A loop phenylalanine, met by both CDR1 and CDR2 of the starting nanobody, marked this site on the target, a dehydrogenase E1 component domain-containing protein. Nearby strands and helices supplied most of the remaining surface.

Target sequence: MTKEKLINFEKDIAKLFEQAKIPYPVHLSGGNEEQLIKIFKKIKKRDYIFSTHRSHYHYLLKGGNPERLKKMILEGKSMHVFNKKFNFLSSSIVAGTCSIAAGVALALKRKKTKRHVWCFIGDGAEDSGHFYEAVKYVNGHKLPCTFIIEDNNRSVETPKIARYGRAKVKWPGCVKRYRYNPTYPHVGIGKWVELCGKKVGGSSF

Starting nanobody: QVQLVETGGGLVQPGGSLRLSCTASGFTISGLPVTWYRQAPGKQRELVAVIIEQFGIINYTDSVRGRFTISRDNTKNMVYLQMNSLKPEDTAVYYCNVVLVGSWGQGTQVTVSS

Folding the sequences together gives this model.
């Protein structure tokens, strides 16, 4: 999966959404293609991926079929994907994925496998008690799990200042971060789209 | 509306047993990853158990391993936590969680006291 193919996939979905052919919220990836391609070079086929509501690039880079993903998007099933064949789970609800990822990593350590768990989170979710609890458990038990914070260039300083003032959270080595400049409207900012005479919220074009 | 309701808690003596139930409404829980958490007074919620059949995973935190069993009954749209050999340190509010539900339910109180 190349950078151009990732971008073109999201452009096709954005066009379908603008044409009101997707009656469900859609969260598009963009601006993080090179960072994710680099990260996925480290991710093995048998590793587990826990993904977010912004899951299209994770699915495609893990080896998911683009036509199958497009079908799931058109059917409103792409926000919660569970695919056993390539060990992939996505959810729009981050709290559940962090704790489930920790549980999977515990099982892998007990089976003494060399497989790894990769749990992607948005920067808004990094302030969740669920994320903190999962990180503490993974780090304390030295579990084969890496959490990846996908930072859209605004969020670390602004949310932390707004919520905690000048407090700074220092994460252990099982937490990694990358920053990117999103090419679609803001994470967490929904646009109203009229579908069947009703407004529908979500991050979309 | 998508909802999980926890039941089956109560007061029990050390060494006793309880079975907690997690009932799903508004969706089918079969095939979905499920976790149990607990929160003791003044502590953070902590993982207790996880079941993900499609990954072949049933696992427990160390403090409950060998005493607790997570299982499900898909015909009743339920998940269970069987708790045996209960200890005072198991006293907590117990919650179930599934990836489709974004908030904690009320939980069910388990109190282990003589």
């Amino acid at each position: 999966m190349t950078k151009e193919k990732l971008i073109n996939f999201e452009k096709d979905i954005a066009k379908l959404f603008e044409q009101a052919k997707i009656p469900y919220p859609v969260h598009l990836s963009g601006g993080n293609e090179e960072q994710l391609i680099k990260i996925f070079k480290k991710i093995k086929k048998r590793d587990y991926i826990f993904s977010t509501h912004r899951s299209h690039y994770h699915y495609l880079l893990k080896g998911g079929n683009p036509e199958r993903l497009k079908k799931m998007i058109l059917e409103g099933k792409s926000m919660h994907v569970f695919n056993k064949k390539f060990n992939f789970l996505s959810s729009s609800i981050v709290a559940g994925t962090c704790s489930i990822a920790a549980g999977v990593a515990l099982a892998l350590k007990r089976k003494k496998t060399k497989r790894h768990v990769w749990c992607f989170i948005g920067d808004g979710a990094e302030d969740s008690g669920h994320f903190y609890e999962a990180v503490k458990y993974v780090n304390g038990h030295k579990l084969p799990c890496t959490f990846i914070i996908e930072d859209n260039n605004r969020s670390v300083e602004t949310p932390k200042i707004a919520r905690y003032g000048r407090a700074k959270v220092k994460w252990p080595g099982c937490v990694k971060r990358y920053r990117y400049n999103p090419t679609y409207p803001h994470v967490g900012i929904g646009k109203w789209v009229e579908l069947c005479g009703k407004k529908v919220g979500g991050s979309s074009f | 509306q998508v909802q999980l309701v926890e039941t089956g808690g109560g007061l029990v003596q050390p060494g006793g047993s309880l079975r907690l139930s997690c009932t799903a409404s508004g969706f089918t829980i079969s095939g979905l990853p499920v976790t149990w958490y607990r929160q003791a007074p003044g502590k953070q919620r902590e993982l207790v158990a996880v079941i993900i059949e499609q990954f072949g995973i049933i696992n427990y935190t160390d403090s409950v391993r060998g005493r607790f069993t997570i299982s499900r009954d898909n015909t009743k749209n339920m998940v269970y936590l069987q708790m045996n050999s209960l200890k005072p340190e198991d006293t907590a509010v117990y919650y179930c969680n599934v990836v489709l539900v974004g908030s904690w339910g009320q939980g069910t109180q388990v109190t282990v006291s003589s």

Every structure and effect described here came from computational prediction of the interface, not from measurement. Numbering is sequential along each chain, with no antibody scheme.

## Design 1: positions 56, 97 and 102

Gly56→Asp in CDR2, with Asn97→Asp and Gly102→Met in CDR3, was expected to reduce affinity. The original residues only grazed the target, near Lys111, Gly96/Ser99 and Ile93 respectively. The variant could not be placed reliably, leaving the cause unclear.

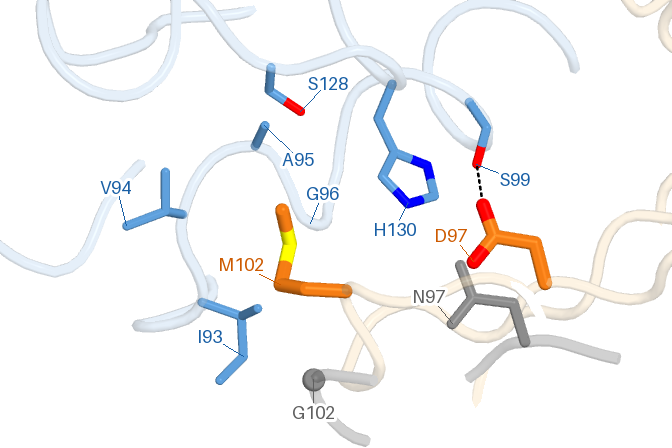
Asn97→Asp and Gly102→Met, with old side chains gray, new ones orange, and target residues including Ile93, Ser99 and His130 blue. These views use one predicted model apiece and draw its polar contacts as dashes; some don't hold up in repeat predictions, and the text doesn't count them.

## Design 2: positions 55, 59 and 99

The predicted effect of Phe55→Ile, Asn59→Lys and Val99→His was negative. In the parent sequence, Phe55 lay against target Tyr48, Phe82 and Asn87, Asn59 hydrogen-bonded to target Arg110, and Val99 made a backbone hydrogen bond to target Ser91. Lysine might have repelled Arg110, but no dependable pose emerged and no mutation was isolated.

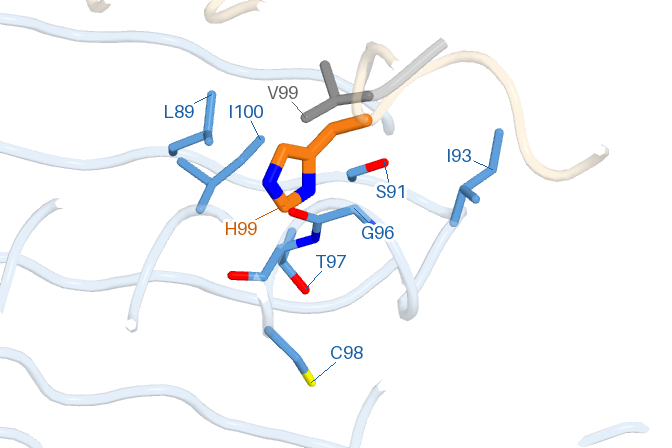
Val99→His laid onto the parent's pose, near target Leu89, Ser91 and Thr97.

## Design 3: position 31

Gly31→Asp in CDR1 was expected to enhance affinity, and it entered the parent sequence. Both residues merely brushed target Phe82, so the contacts did not explain the gain.

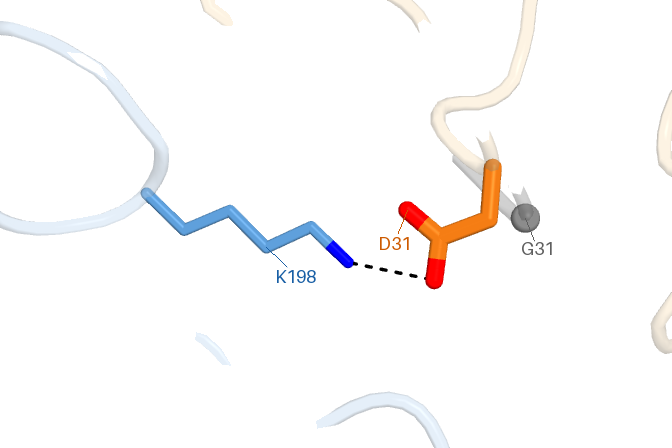
Gly31→Asp, shown with target Lys198.

## Design 4: positions 31, 99 and 100

Combining the reversion Asp31→Gly with Val99→Asp and Leu100→Pro had a strongly negative predicted effect. Val99 had rested on target Thr97, while Leu100 skimmed target His80 and Ile93. The new pose was uncertain; a buried charge, a constrained CDR3 or the loss of Asp31 could each have contributed.

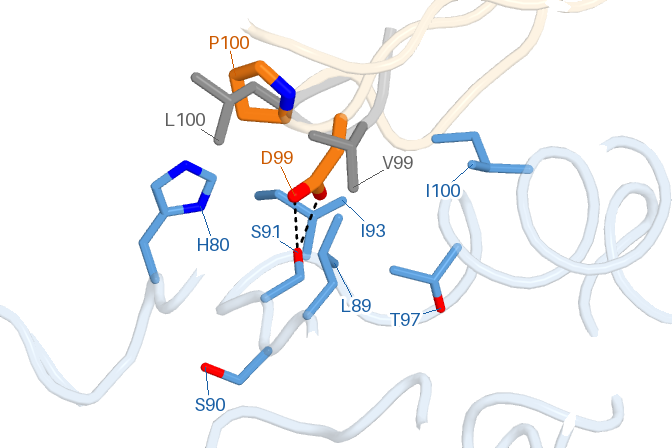
Val99→Asp and Leu100→Pro near target His80, Ile93 and Thr97.

## Design 5: positions 35, 52 and 99

Together, Thr35→Asp, Ile52→Tyr and Val99→Ile were expected to reduce affinity sharply. Thr35 and Ile52 had both contacted target Ile100, with Ile52 also reaching target Phe82 and Val99 meeting target Thr97. Charge and bulk plausibly suited this largely nonpolar patch poorly, although the variant gave no trustworthy geometry.

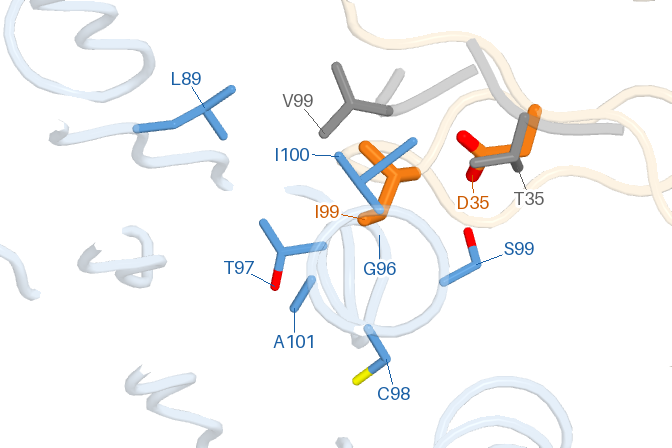
Val99→Ile and Thr35→Asp overlaid on the parent's pose, beside target Thr97 and Ile100.

## Design 6: position 59

For Asn59→Tyr alone, the predicted effect was negative. The CDR2 asparagine had sat against Ala107 and Arg110 on a target helix, hydrogen-bonding to the arginine. The variant's placement was unresolved, but a large ring may have been unable to preserve that close polar contact.

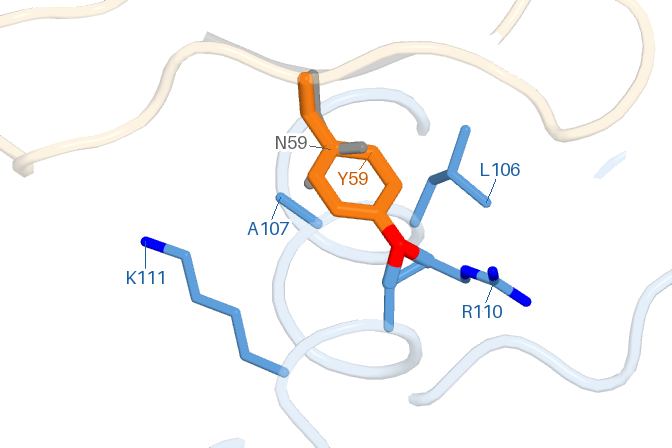
Asn59→Tyr beside target Ala107 and Arg110.

## Design 7: position 35

Thr35→Phe was expected to reduce affinity greatly. The CDR1 threonine had nestled against target Ile100, and no convincing pose was found with phenylalanine. Since the ring is hydrophobic like Ile100, lack of room seemed the likelier problem.

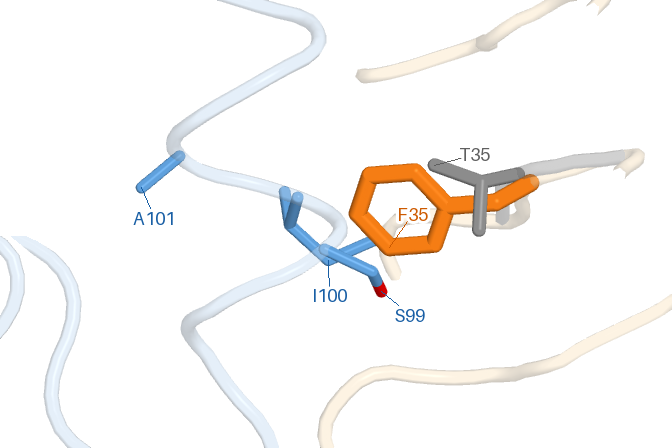
Thr35→Phe superimposed on the parent's pose, with target Ser99, Ile100 and Ala101.

## Design 8: position 102

Gly102→Asp in CDR3 had a negative predicted effect. Glycine's backbone hydrogen bond to target His130 gave way to aspartate packing against target Ile93, probably a poor exchange for a charged group. Elsewhere, target Phe82 gained contact with binder Leu32 but lost it with binder Phe55.

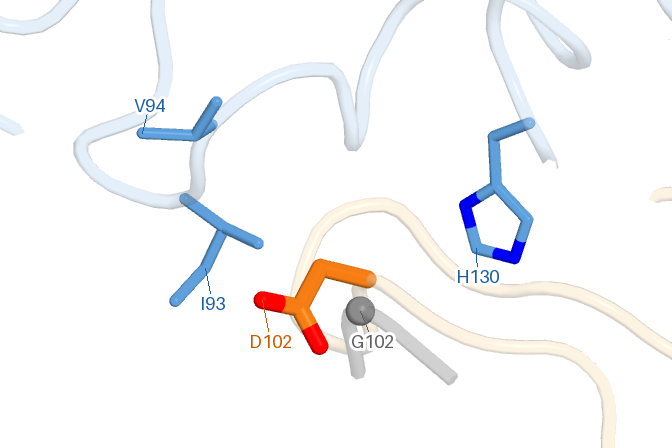
Gly102→Asp with target Ile93, Val94 and His130.

## Design 9: position 99

On its own, Val99→Asp was expected to reduce affinity substantially. Valine had leaned on target Thr97, whereas the variant could not be positioned with confidence. This mutation thus sufficed for a large loss like that of design 4, perhaps because a carboxylate is costly to remove from water.

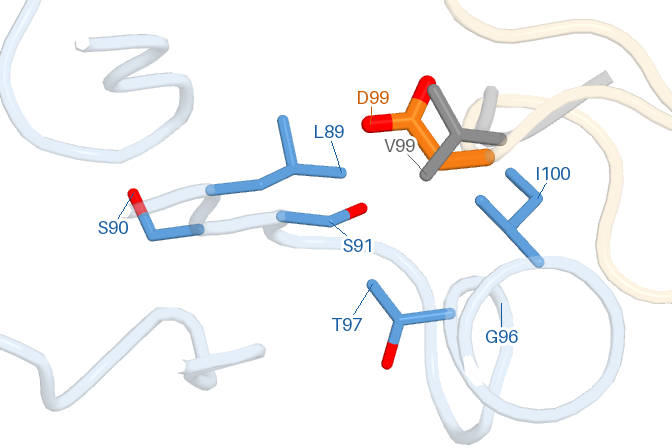
Val99→Asp among target Leu89, Thr97 and Ile100.

## Design 10: position 32

The predicted effect of Leu32→Ser was negative. Neither residue touched the target consistently, so the contacts offered no explanation. Leucine may have helped shape CDR1, where neighbouring Pro33 met the target.

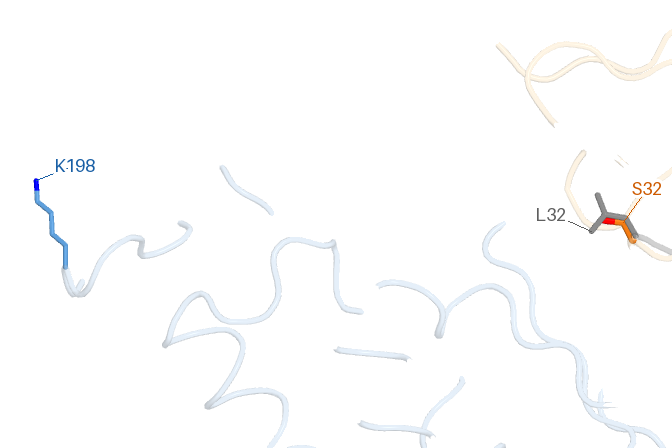
Leu32→Ser, shown with target Lys198.

## Design 11: position 54

Gln54→Lys in CDR2 had a positive predicted effect and joined Asp31 in the parent sequence. Glutamine had simply rested against target Phe82. Lysine kept that contact, hydrogen-bonded to the Phe82 backbone and lay along target Lys84. Its long chain and terminal donor apparently suited this loop despite the nearby like charge.

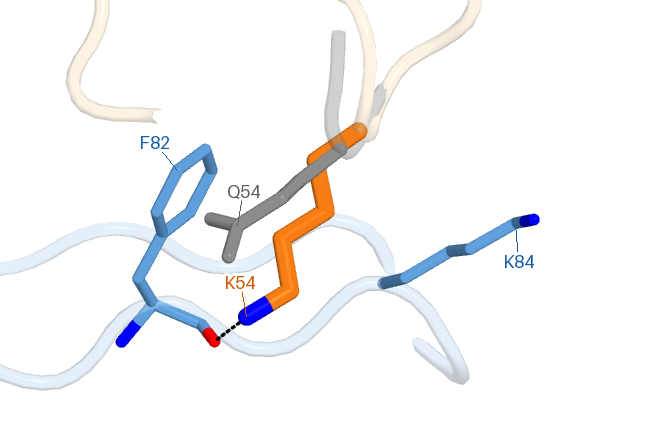
Gln54→Lys beside target Phe82 and Lys84.

## Design 12: positions 55, 56 and 100

Phe55→Tyr, Gly56→Asp and Leu100→Pro were jointly expected to reduce affinity severely. Phe55 had fitted among target Tyr48, Phe82, Lys84 and Asn87, Gly56 had grazed target Lys111, and Leu100 had contacted target His80. Without a reliable pose, crowding by the added hydroxyl could not be distinguished from lost loop flexibility.

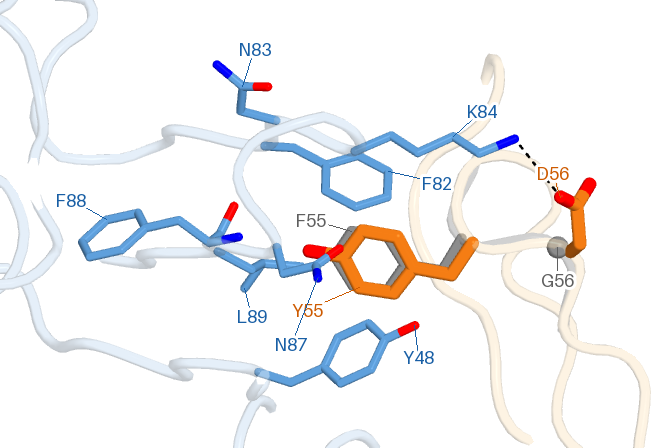
Phe55→Tyr and Gly56→Asp with target Tyr48, Phe82, Lys84 and Asn87.

## Design 13: position 99

With Val99→Leu, the predicted effect was strongly negative. Valine had packed against target Thr97 and formed a backbone hydrogen bond to target Ser91. Leucine lost both interactions and pressed on target Leu89 and Ser91 instead, suggesting that shape mattered here as well as hydrophobicity.

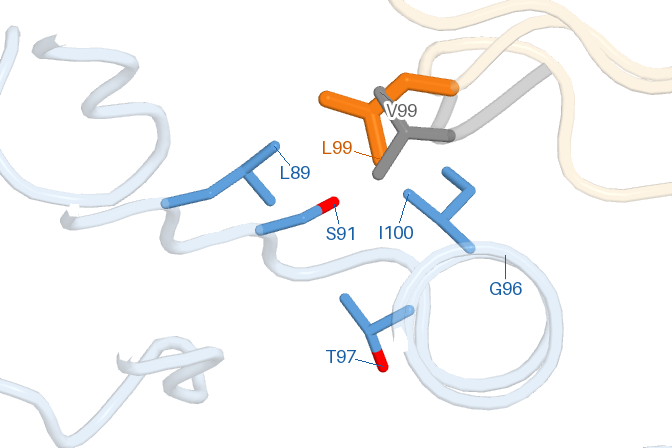
Val99→Leu among target Leu89, Ser91 and Thr97.

## Design 14: positions 34, 59 and 100

Val34→Ala, Asn59→Asp and Leu100→Ser were expected to enhance affinity, and all three were carried forward. Asp59 replaced the hydrogen bond to target Arg110 with a salt bridge while staying against target Ala107. Position 34 still only brushed target Ile100, and Ser100 gave up leucine's contact with target His80.

Binder Val99 gained packing on target Ile100, while backbone hydrogen bonds from binder Tyr60 to target Arg110 and from Val99 to target Ser91 disappeared. The salt bridge was a plausible source of the gain, but it was never tested alone.

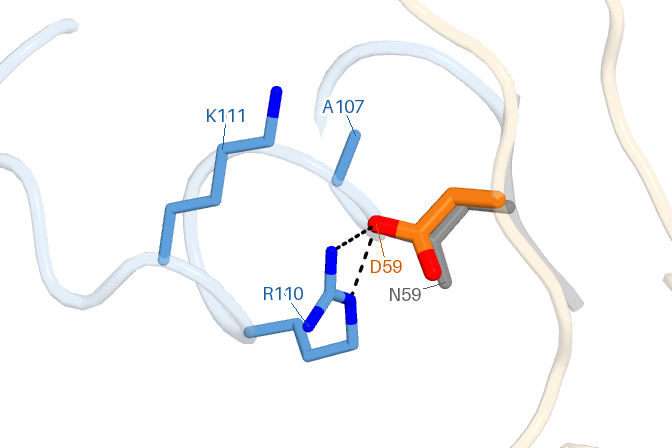
Asn59→Asp beside target Ala107, Arg110 and Lys111.

## Design 15: positions 34, 54 and 101

The reversions Ala34→Val and Lys54→Gln, together with Val101→Thr, had a strongly negative predicted effect. Glutamine lacked lysine's hydrogen bond to the target Phe82 backbone, while positions 34 and 101 remained marginal contacts. Binder Val99 also left target Ile100, and binder Trp104 lost its backbone hydrogen bond to target His130. The result agreed with design 11, though any of the three mutations could have contributed.

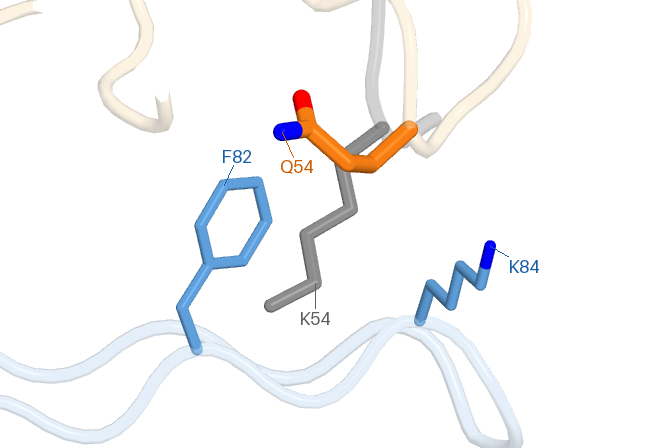
Lys54→Gln beside target Phe82 and Lys84.

## What the target wanted

Design 14 was the best overall, carrying Gly31→Asp, Val34→Ala, Gln54→Lys, Asn59→Asp and Leu100→Ser. Together these were expected to enhance affinity greatly over the start, with moderate confidence in the modelled interface.

Final nanobody: QVQLVETGGGLVQPGGSLRLSCTASGFTISDLPATWYRQAPGKQRELVAVIIEKFGIIDYTDSVRGRFTISRDNTKNMVYLQMNSLKPEDTAVYYCNVVSVGSWGQGTQVTVSS

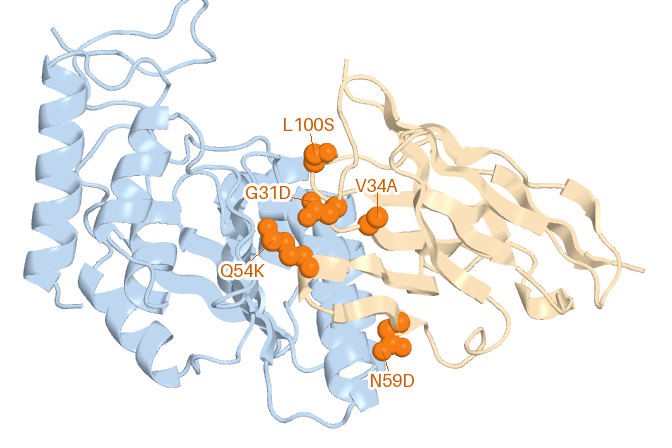
The final complex, with the target pale blue, the binder pale orange and side chains that differ from the start as orange spheres.

The predictions favored surrounding target Phe82 with binder Pro33, Ile52, aromatic Phe55 and a long hydrogen-bond donor, lysine, at 54. Against target Ile100 they favored compact, branched Thr35 and Val99, and opposite target Arg110 a short polar residue at 59, probably best acidic. Asp31 and Leu32 were preferred for unclear reasons. Binder framework residues Tyr37, Arg45, Leu47 and Trp104, never varied, engaged target Ser99, Glu133, Tyr137 and His130 respectively.

The predictions disfavored aromatic bulk at binder positions 35 and 59, aspartate at 99 or 102, and even leucine at 99. Proline at 100 and aspartate at 56 were also suspect, although both appeared only alongside other mutations.